# Substitutions in a minibinder against a DUF4440 protein

The target was a DUF4440 domain-containing protein from Cytophagales.

Target sequence: MKTRSITFLLLVFISAQTIAQTVDPAIVAANKTFMQAFGQGATTMGTFYATDAQLFPPNGAVITGNTAIESFFKGAFESGIKKSTLETTSTEKAGDRIIETGQYTLAGADGNTMDTGKYIVVWKKEGSNWKLYRDIWNTSQAAK

Starting binder sequence: MESEEERIYERRKERMREIIRNPNSSKEDKEELYRLMRELPKRFPDEAPEVRDFLYFYQILNR

All structures and effects on binding described here came from computation, and none was measured.

## R63I

Arg63, at the binder's C-terminus, formed a salt bridge with target Asp115 and a hydrogen bond with target Gln141. With isoleucine there, the variant was predicted to bind more weakly than the starting design, which remained the baseline. No reliable binding geometry emerged. Isoleucine's inability to make those polar contacts may have mattered in this background.

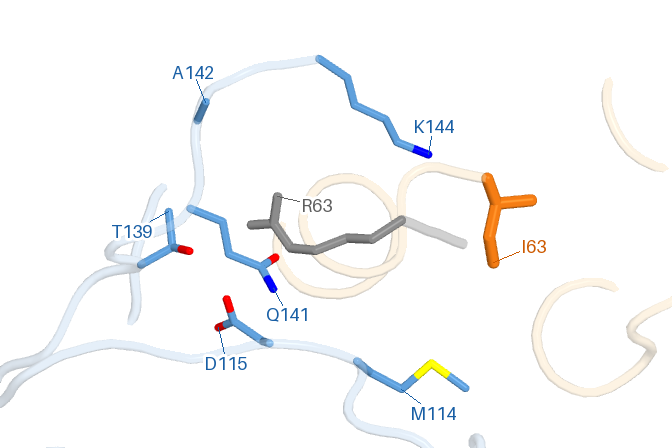
R63I overlaid on the earlier pose, with the old side chain in gray, the new in orange, and target residues including Asp115 and Gln141 in blue. Throughout, dashed lines are the polar contacts of just the one model drawn; a bond that most other predictions lack is treated as absent in the text.

## Y56E

Tyr56, in the binder's third helix, lay against target Pro58, Phe72 and Trp137 and hydrogen-bonded to the tryptophan. Glutamate was predicted to be strongly deleterious, and the binder could not be placed with confidence. Trading an aromatic ring for a charge among nonpolar residues probably both sacrificed packing and imposed a desolvation cost.

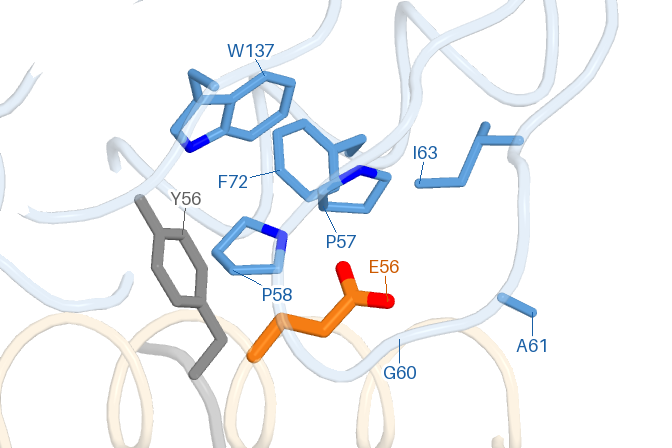
Y56E beside target Pro58, Phe72 and Trp137.

## I20L/F57M/R63I

Binder Ile20, in the first helix, touched target Ser79; binder Phe57 covered target Phe72, Gly75, Ala76 and Ser79; and Arg63 engaged target Asp115 and Gln141. This variant was predicted to bind far more weakly. Its pose was uncertain, so contacts offered no explanation, although R63I had already been unfavorable alone.

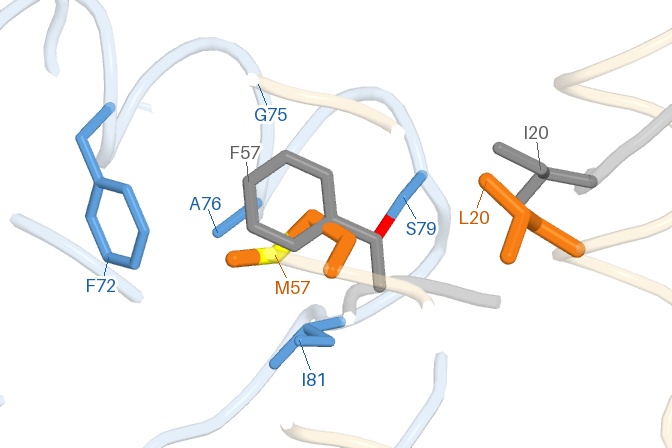
F57M and I20L near target Phe72, Ala76 and Ser79.

## E50K/D53G/F57V

Along the binder's third helix, Glu50 had no lasting target contact, Asp53 lay against target Phe72, and Phe57 spanned the target helix from Phe72 to Ser79. The combination was predicted to bind far more tightly and became the baseline.

Binder Lys50 formed a salt bridge with target Glu78 and a backbone hydrogen bond to target Ser71. Gly53 only grazed the target helix, while Val57 met target Ala76, Ser79 and Ile81. Binder Pro49, Arg52 and Phe54 gained packing, though Ile60 and Leu61 lost some. Better charge pairing and smaller side chains plausibly let the helices fit together, but no substitution was tested alone.

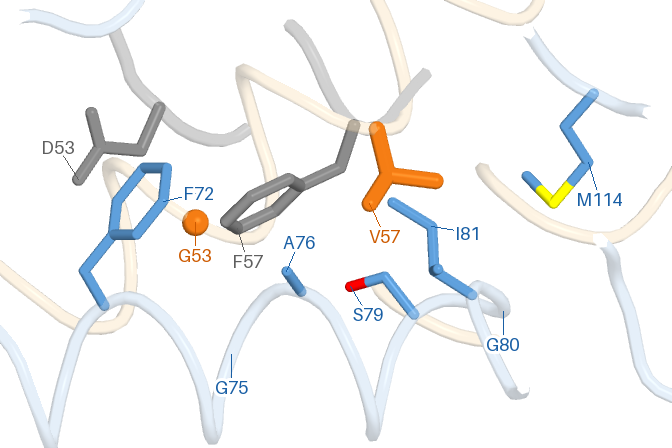
F57V and D53G with target Phe72, Ala76, Ser79 and Ile81.

## P49L/F54W/R63Y

Binder Pro49 rested on target Ala68 and Ser71, Phe54 on target Gly75, and Arg63 still paired with target Asp115 and Gln141. Together these substitutions were predicted to be strongly deleterious. Leu49 additionally reached target Ile63, and Trp54 hydrogen-bonded to target Glu78 and the Gly75 backbone. However, Tyr63 exchanged the arginine's polar contacts for packing on target Thr139 and Ala143, and binder Lys50 lost its backbone hydrogen bond. The losses may have outweighed the gains.

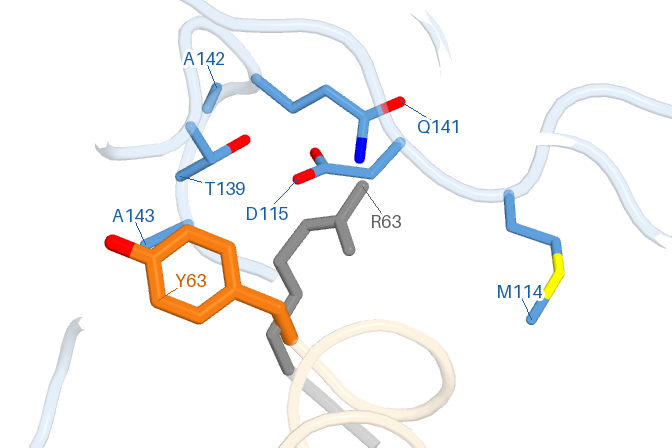
R63Y near target Asp115, Thr139, Gln141 and Ala143.

## R17L

Arg17, in the binder's first helix, lay along target Glu78 and formed a salt bridge with it. Leucine was predicted to be beneficial and was carried forward. It packed against target Glu78 and Ser79, while binder Lys13 took over the salt bridge. Binder Ile20 eased away from Ser79, and Arg63 gained a hydrogen bond to the backbone of target Met114. The arginine's charge was probably dispensable because a neighbor could supply it.

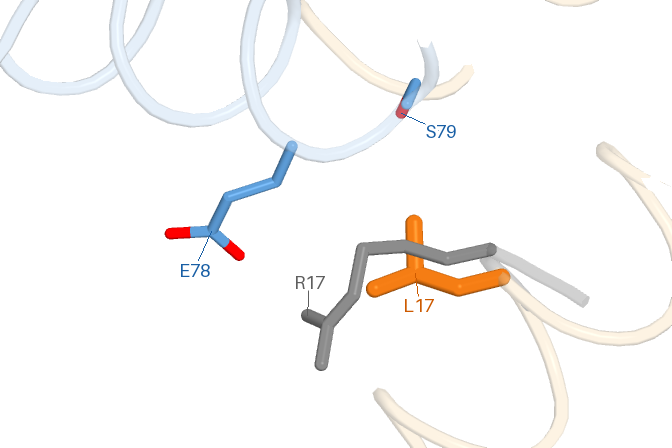
R17L beside target Glu78 and Ser79.

## R52E

Binder Arg52 touched target Pro57 and Phe72 and hydrogen-bonded to the backbone of target Pro58. The charge reversal was predicted to be neutral, leaving the baseline unchanged. Glu52 bonded instead to the backbone of target Ala61 and packed against target Ala61, Ile63 and Phe72. One way of holding this loop apparently served about as well as the other.

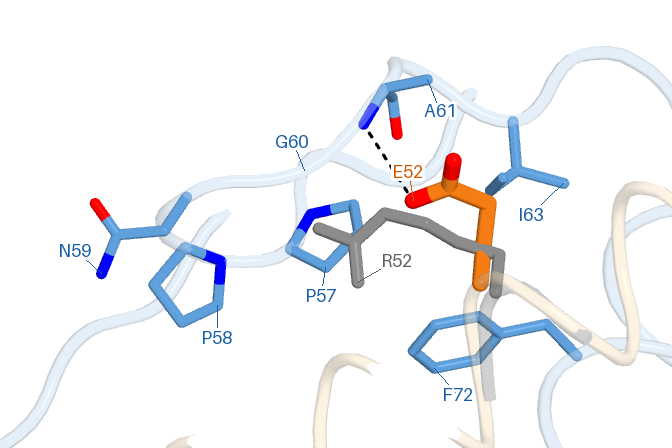
R52E with target Pro58, Ala61, Ile63 and Phe72.

## L17F/R21S/R63T

Binder Leu17 contacted target Glu78 and Ser79, Arg21 hydrogen-bonded to the Glu78 backbone, and Arg63 bonded to target Gln141 and the Met114 backbone. The variant was predicted to bind much more weakly. Phe17 kept the leucine's partners, but Ser21 had no stable contact and Thr63 merely brushed target Lys144. The shorter side chains probably could not reach the arginines' partners, though their separate costs were unresolved.

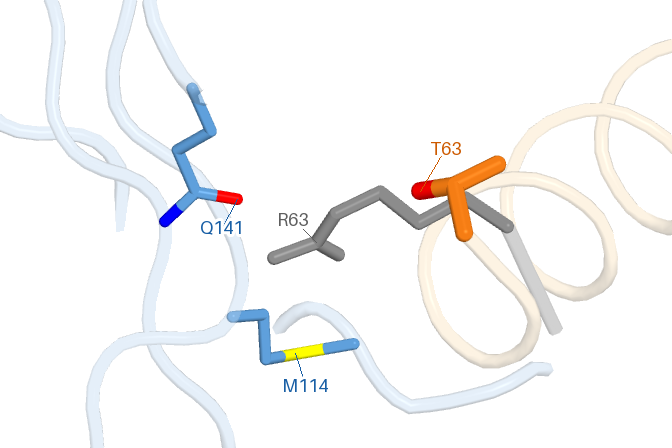
R63T near target Met114 and Gln141.

## I20V/R21L/R52A/F54W

In the baseline, Ile20 skimmed target Ser79 and Phe54 lay on target Gly75, while Arg21 and Arg52 bonded to the target backbone at Glu78 and Pro58, respectively. The predicted effect was strongly deleterious. Leu21 and Ala52 offered only packing, on target Ser79 and Phe72. Val20 changed little, and Trp54 hydrogen-bonded to target Glu78, which lost its salt bridge with binder Lys50. Arg63 also released the target backbone. The accumulated loss of polar contacts was a likely cause.

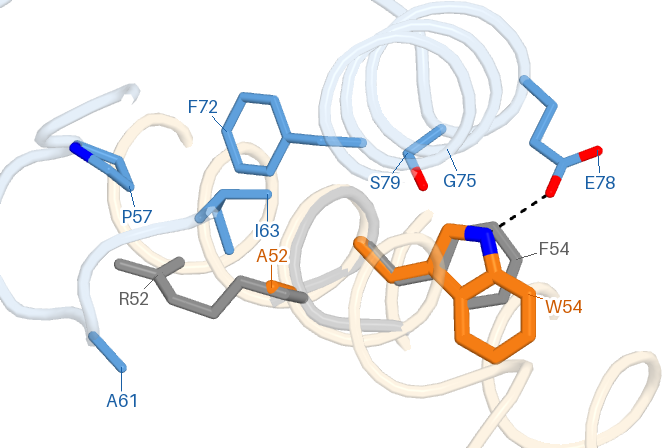
R52A and F54W with target Pro57, Phe72, Gly75 and Glu78.

## K13R/I20L/F54P/Y56E

Binder Lys13 paired with target Glu78, Ile20 grazed target Ser79, and Phe54 covered target Gly75. Tyr56 sat among target Pro58, Phe72, Ile81, Leu106 and Trp137. Much weaker binding was predicted, with no dependable pose. Y56E had been very unfavorable alone and may have sufficed, while proline could also have distorted the third helix.

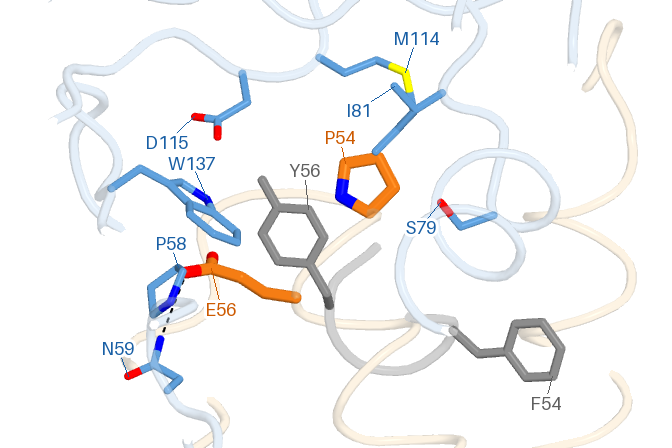
Y56E and F54P near target Pro58, Ile81 and Trp137.

## L33F/P49A/R52E/N62H

Binder Leu33 and Asn62 made no persistent target contact. Pro49 touched target Ala68, and Arg52 engaged target Pro57, Pro58 and Phe72. This variant was predicted to bind more tightly, and all four substitutions entered the baseline.

Ala49 stayed on target Ala68, Glu52 again bonded to the backbone of target Ala61, and Phe33 and His62 found no steady partners. Binder Gln59 gained a hydrogen bond to the backbone of target Asn59, and Ile20 returned to target Ser79, while Lys50 and Arg63 lost backbone hydrogen bonds. Because R52E alone had appeared neutral, the gain presumably required another substitution, but the contacts did not reveal which.

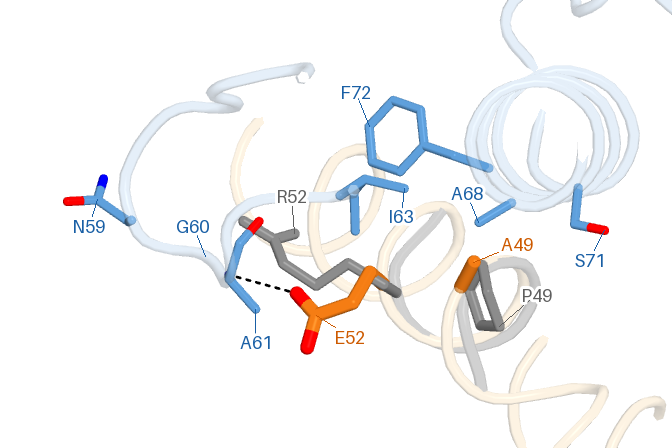
R52E and P49A with target Ala61, Ile63, Ala68 and Phe72.

## E52R/V57F/Q59R

Binder Glu52 and Gln59 held the target backbone at Ala61 and Asn59, and Val57 fitted against target Ala76, Ser79 and Ile81. Replacing them was predicted to be deleterious. Arg52 bonded to the target backbone at Pro58 and Asn59, whereas Arg59 hardly reached Asn59. Phe57 lay on target Ser79, Gly80, Ile81 and Met114, and binder Leu61 lost contact with that methionine. The larger ring may have crowded the interface, although its effect was not isolated.

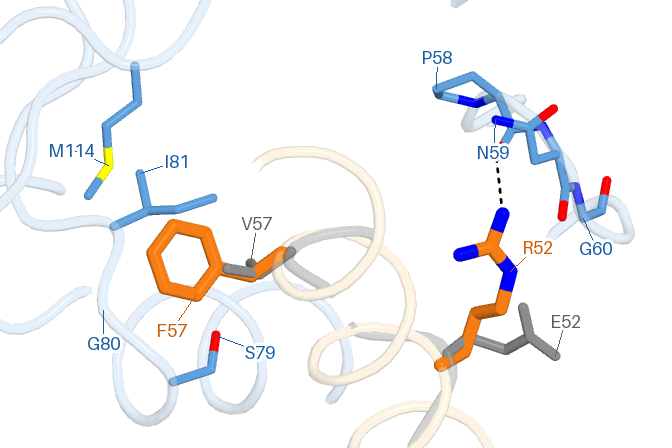
E52R and V57F near target Pro58, Asn59, Ile81 and Met114.

## L17F/I20V/Y56R/Q59E

Binder Leu17 and Ile20 touched target Ser79, Tyr56 filled the nonpolar site beside target Trp137, and Gln59 bonded to the backbone of target Asn59. The resulting design was predicted to bind far more weakly. Arg56 retained target Pro58 and Phe72 and bonded to the Pro58 backbone, but lost target Ile81, Leu106 and Trp137. Phe17 touched target Glu78 and Ser79, Val20 loosened, and Glu59 hydrogen-bonded to target Asn59. Losing the tyrosine's packing seemed the likeliest cause.

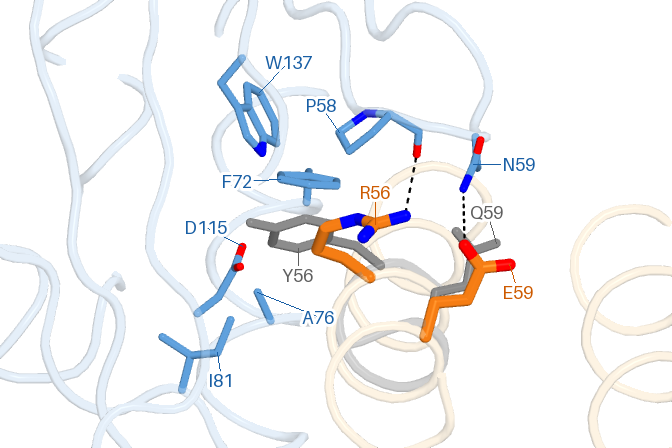
Y56R and Q59E with target Pro58, Asn59, Phe72 and Trp137.

## L17Y/K50Q/F54S/Y56L

Binder Leu17 met target Ser79, Lys50 paired with target Glu78, Phe54 covered target Gly75, and Tyr56 occupied its nonpolar site. These substitutions were predicted to be highly deleterious. Leu56 kept target Pro58, Phe72 and Trp137 but lost Ile81, Leu106 and the hydrogen bond. Gln50 and Ser54 hydrogen-bonded to target Glu78 and Ser79, respectively, while Tyr17 disengaged and the salt bridges to Glu78 disappeared. An underfilled site and poorer charge pairing could both have contributed.

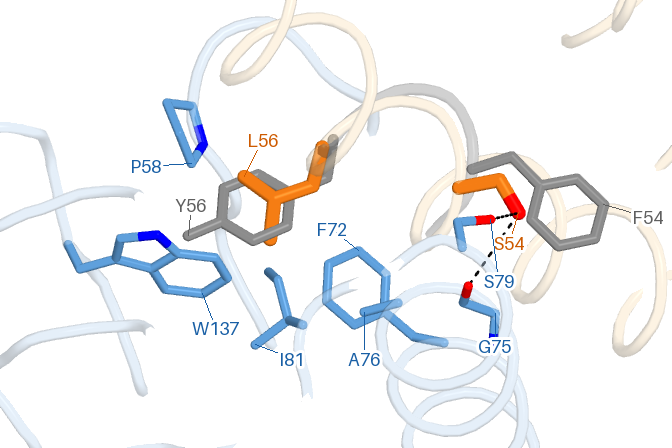
Y56L and F54S near target Phe72, Ser79, Ile81 and Trp137.

## R21K/Q59R/R63T

Binder Arg21 and Gln59 bonded to the target backbone at Glu78 and Asn59. Arg63 engaged target Asp115 and Gln141 but lay near the like-charged target Lys144. The combination was predicted to be neutral and was not retained. Lys21 preserved the backbone bond and touched target Ser79, Arg59 packed against target Asn59, and Thr63 had no lasting contact. Added packing and relief of repulsion may have offset the lost polar contacts.

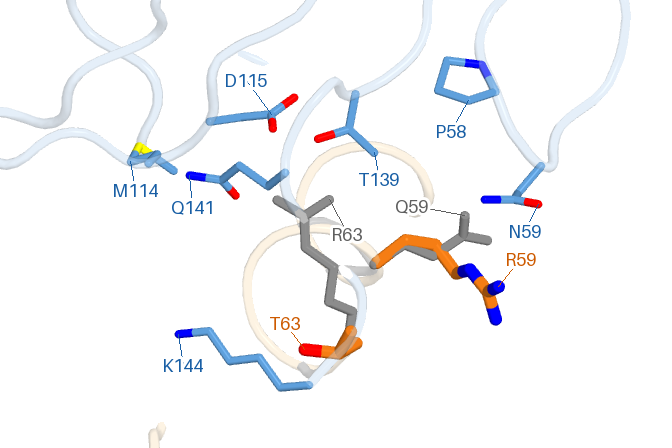
R63T and Q59R with target Asn59, Asp115, Gln141 and Lys144.

## K13Y/K50F/L55H

Binder Lys13 and Lys50 formed salt bridges with target Glu78, and Leu55 lightly touched target Asn59 and Gly60. The variant was predicted to bind much more weakly. It adopted a different pose, with Phe50 against target Ile136, Trp137 and Asn138, and neither Tyr13 nor His55 steadily engaged. The shift suggested that the lysines had helped orient the binder.

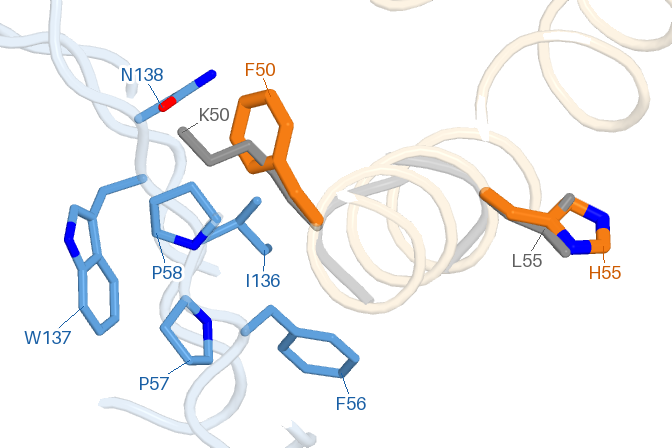
K50F and L55H near target Ile136, Trp137 and Asn138, with the earlier binder overlaid on the new pose.

## G53E/L55M/I60A

Binder Gly53 skimmed the target helix, Leu55 brushed target Asn59 and Gly60, and Ile60 rested on target Met114 and Asp115. A strongly deleterious effect was predicted. Glu53 pressed against target Phe72, Gly75 and Ala76, Met55 remained peripheral, and Ala60 scarcely reached the isoleucine's partners. Binder Ala49 gained packing, but Tyr56 lost target Phe72 and Ile20 lost target Ser79. A charged side chain wedged between the helices, the shortened residue 60, or both could have been responsible.

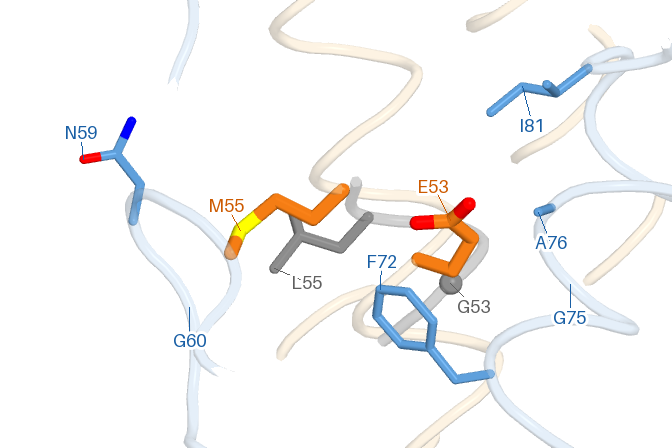
G53E and L55M with target Asn59, Phe72, Gly75 and Ala76.

## R17L/L33F/P49A/E50K/R52E/D53G/F57V/N62H

The best design combined E50K/D53G/F57V, R17L and L33F/P49A/R52E/N62H. It was predicted to bind far more tightly than the start, through a confidently modelled interface.

Final binder sequence: MESEEERIYERRKERMLEIIRNPNSSKEDKEEFYRLMRELPKRFPDEAAKVEGFLYVYQILHR

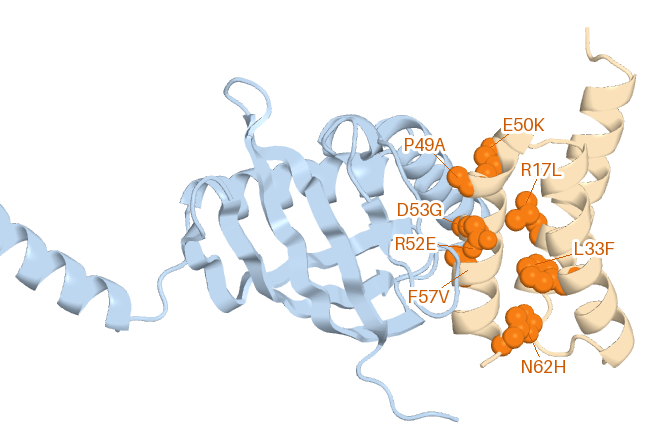
The final complex, with the target in pale blue, the binder in pale orange, and side chains that differ from the start as orange spheres.

## What the predictions favored

The predictions favored an interface carried by the binder's third helix and centered on Tyr56, which packed among target Pro58, Phe72, Ile81, Leu106 and Trp137 and hydrogen-bonded to the last. Beside it, they favored compact Gly53 and Val57 against the target helix, Phe54 over target Gly75, and aliphatic Ile60 and Leu61 against target Met114. These supporting roles were inferred from contacts and combined substitutions.

Around target Glu78, the preferred binder supplied positive charges at positions 13 and 50 and a long hydrogen-bond donor at 21, with leucine at 17 against neighboring target Ser79. Binder position 52 accepted arginine or glutamate, each able to bond to the target backbone. Binder Arg63 was preferable to isoleucine at the start, but was replaceable by threonine in one later combination.

The predictions argued most directly against replacing binder Tyr56: every variant with glutamate, arginine or leucine there fared far worse. They also disfavored combinations that enlarged binder residues 53 or 57, replaced Phe54, shortened Ile60, or removed the positive charges facing target Glu78.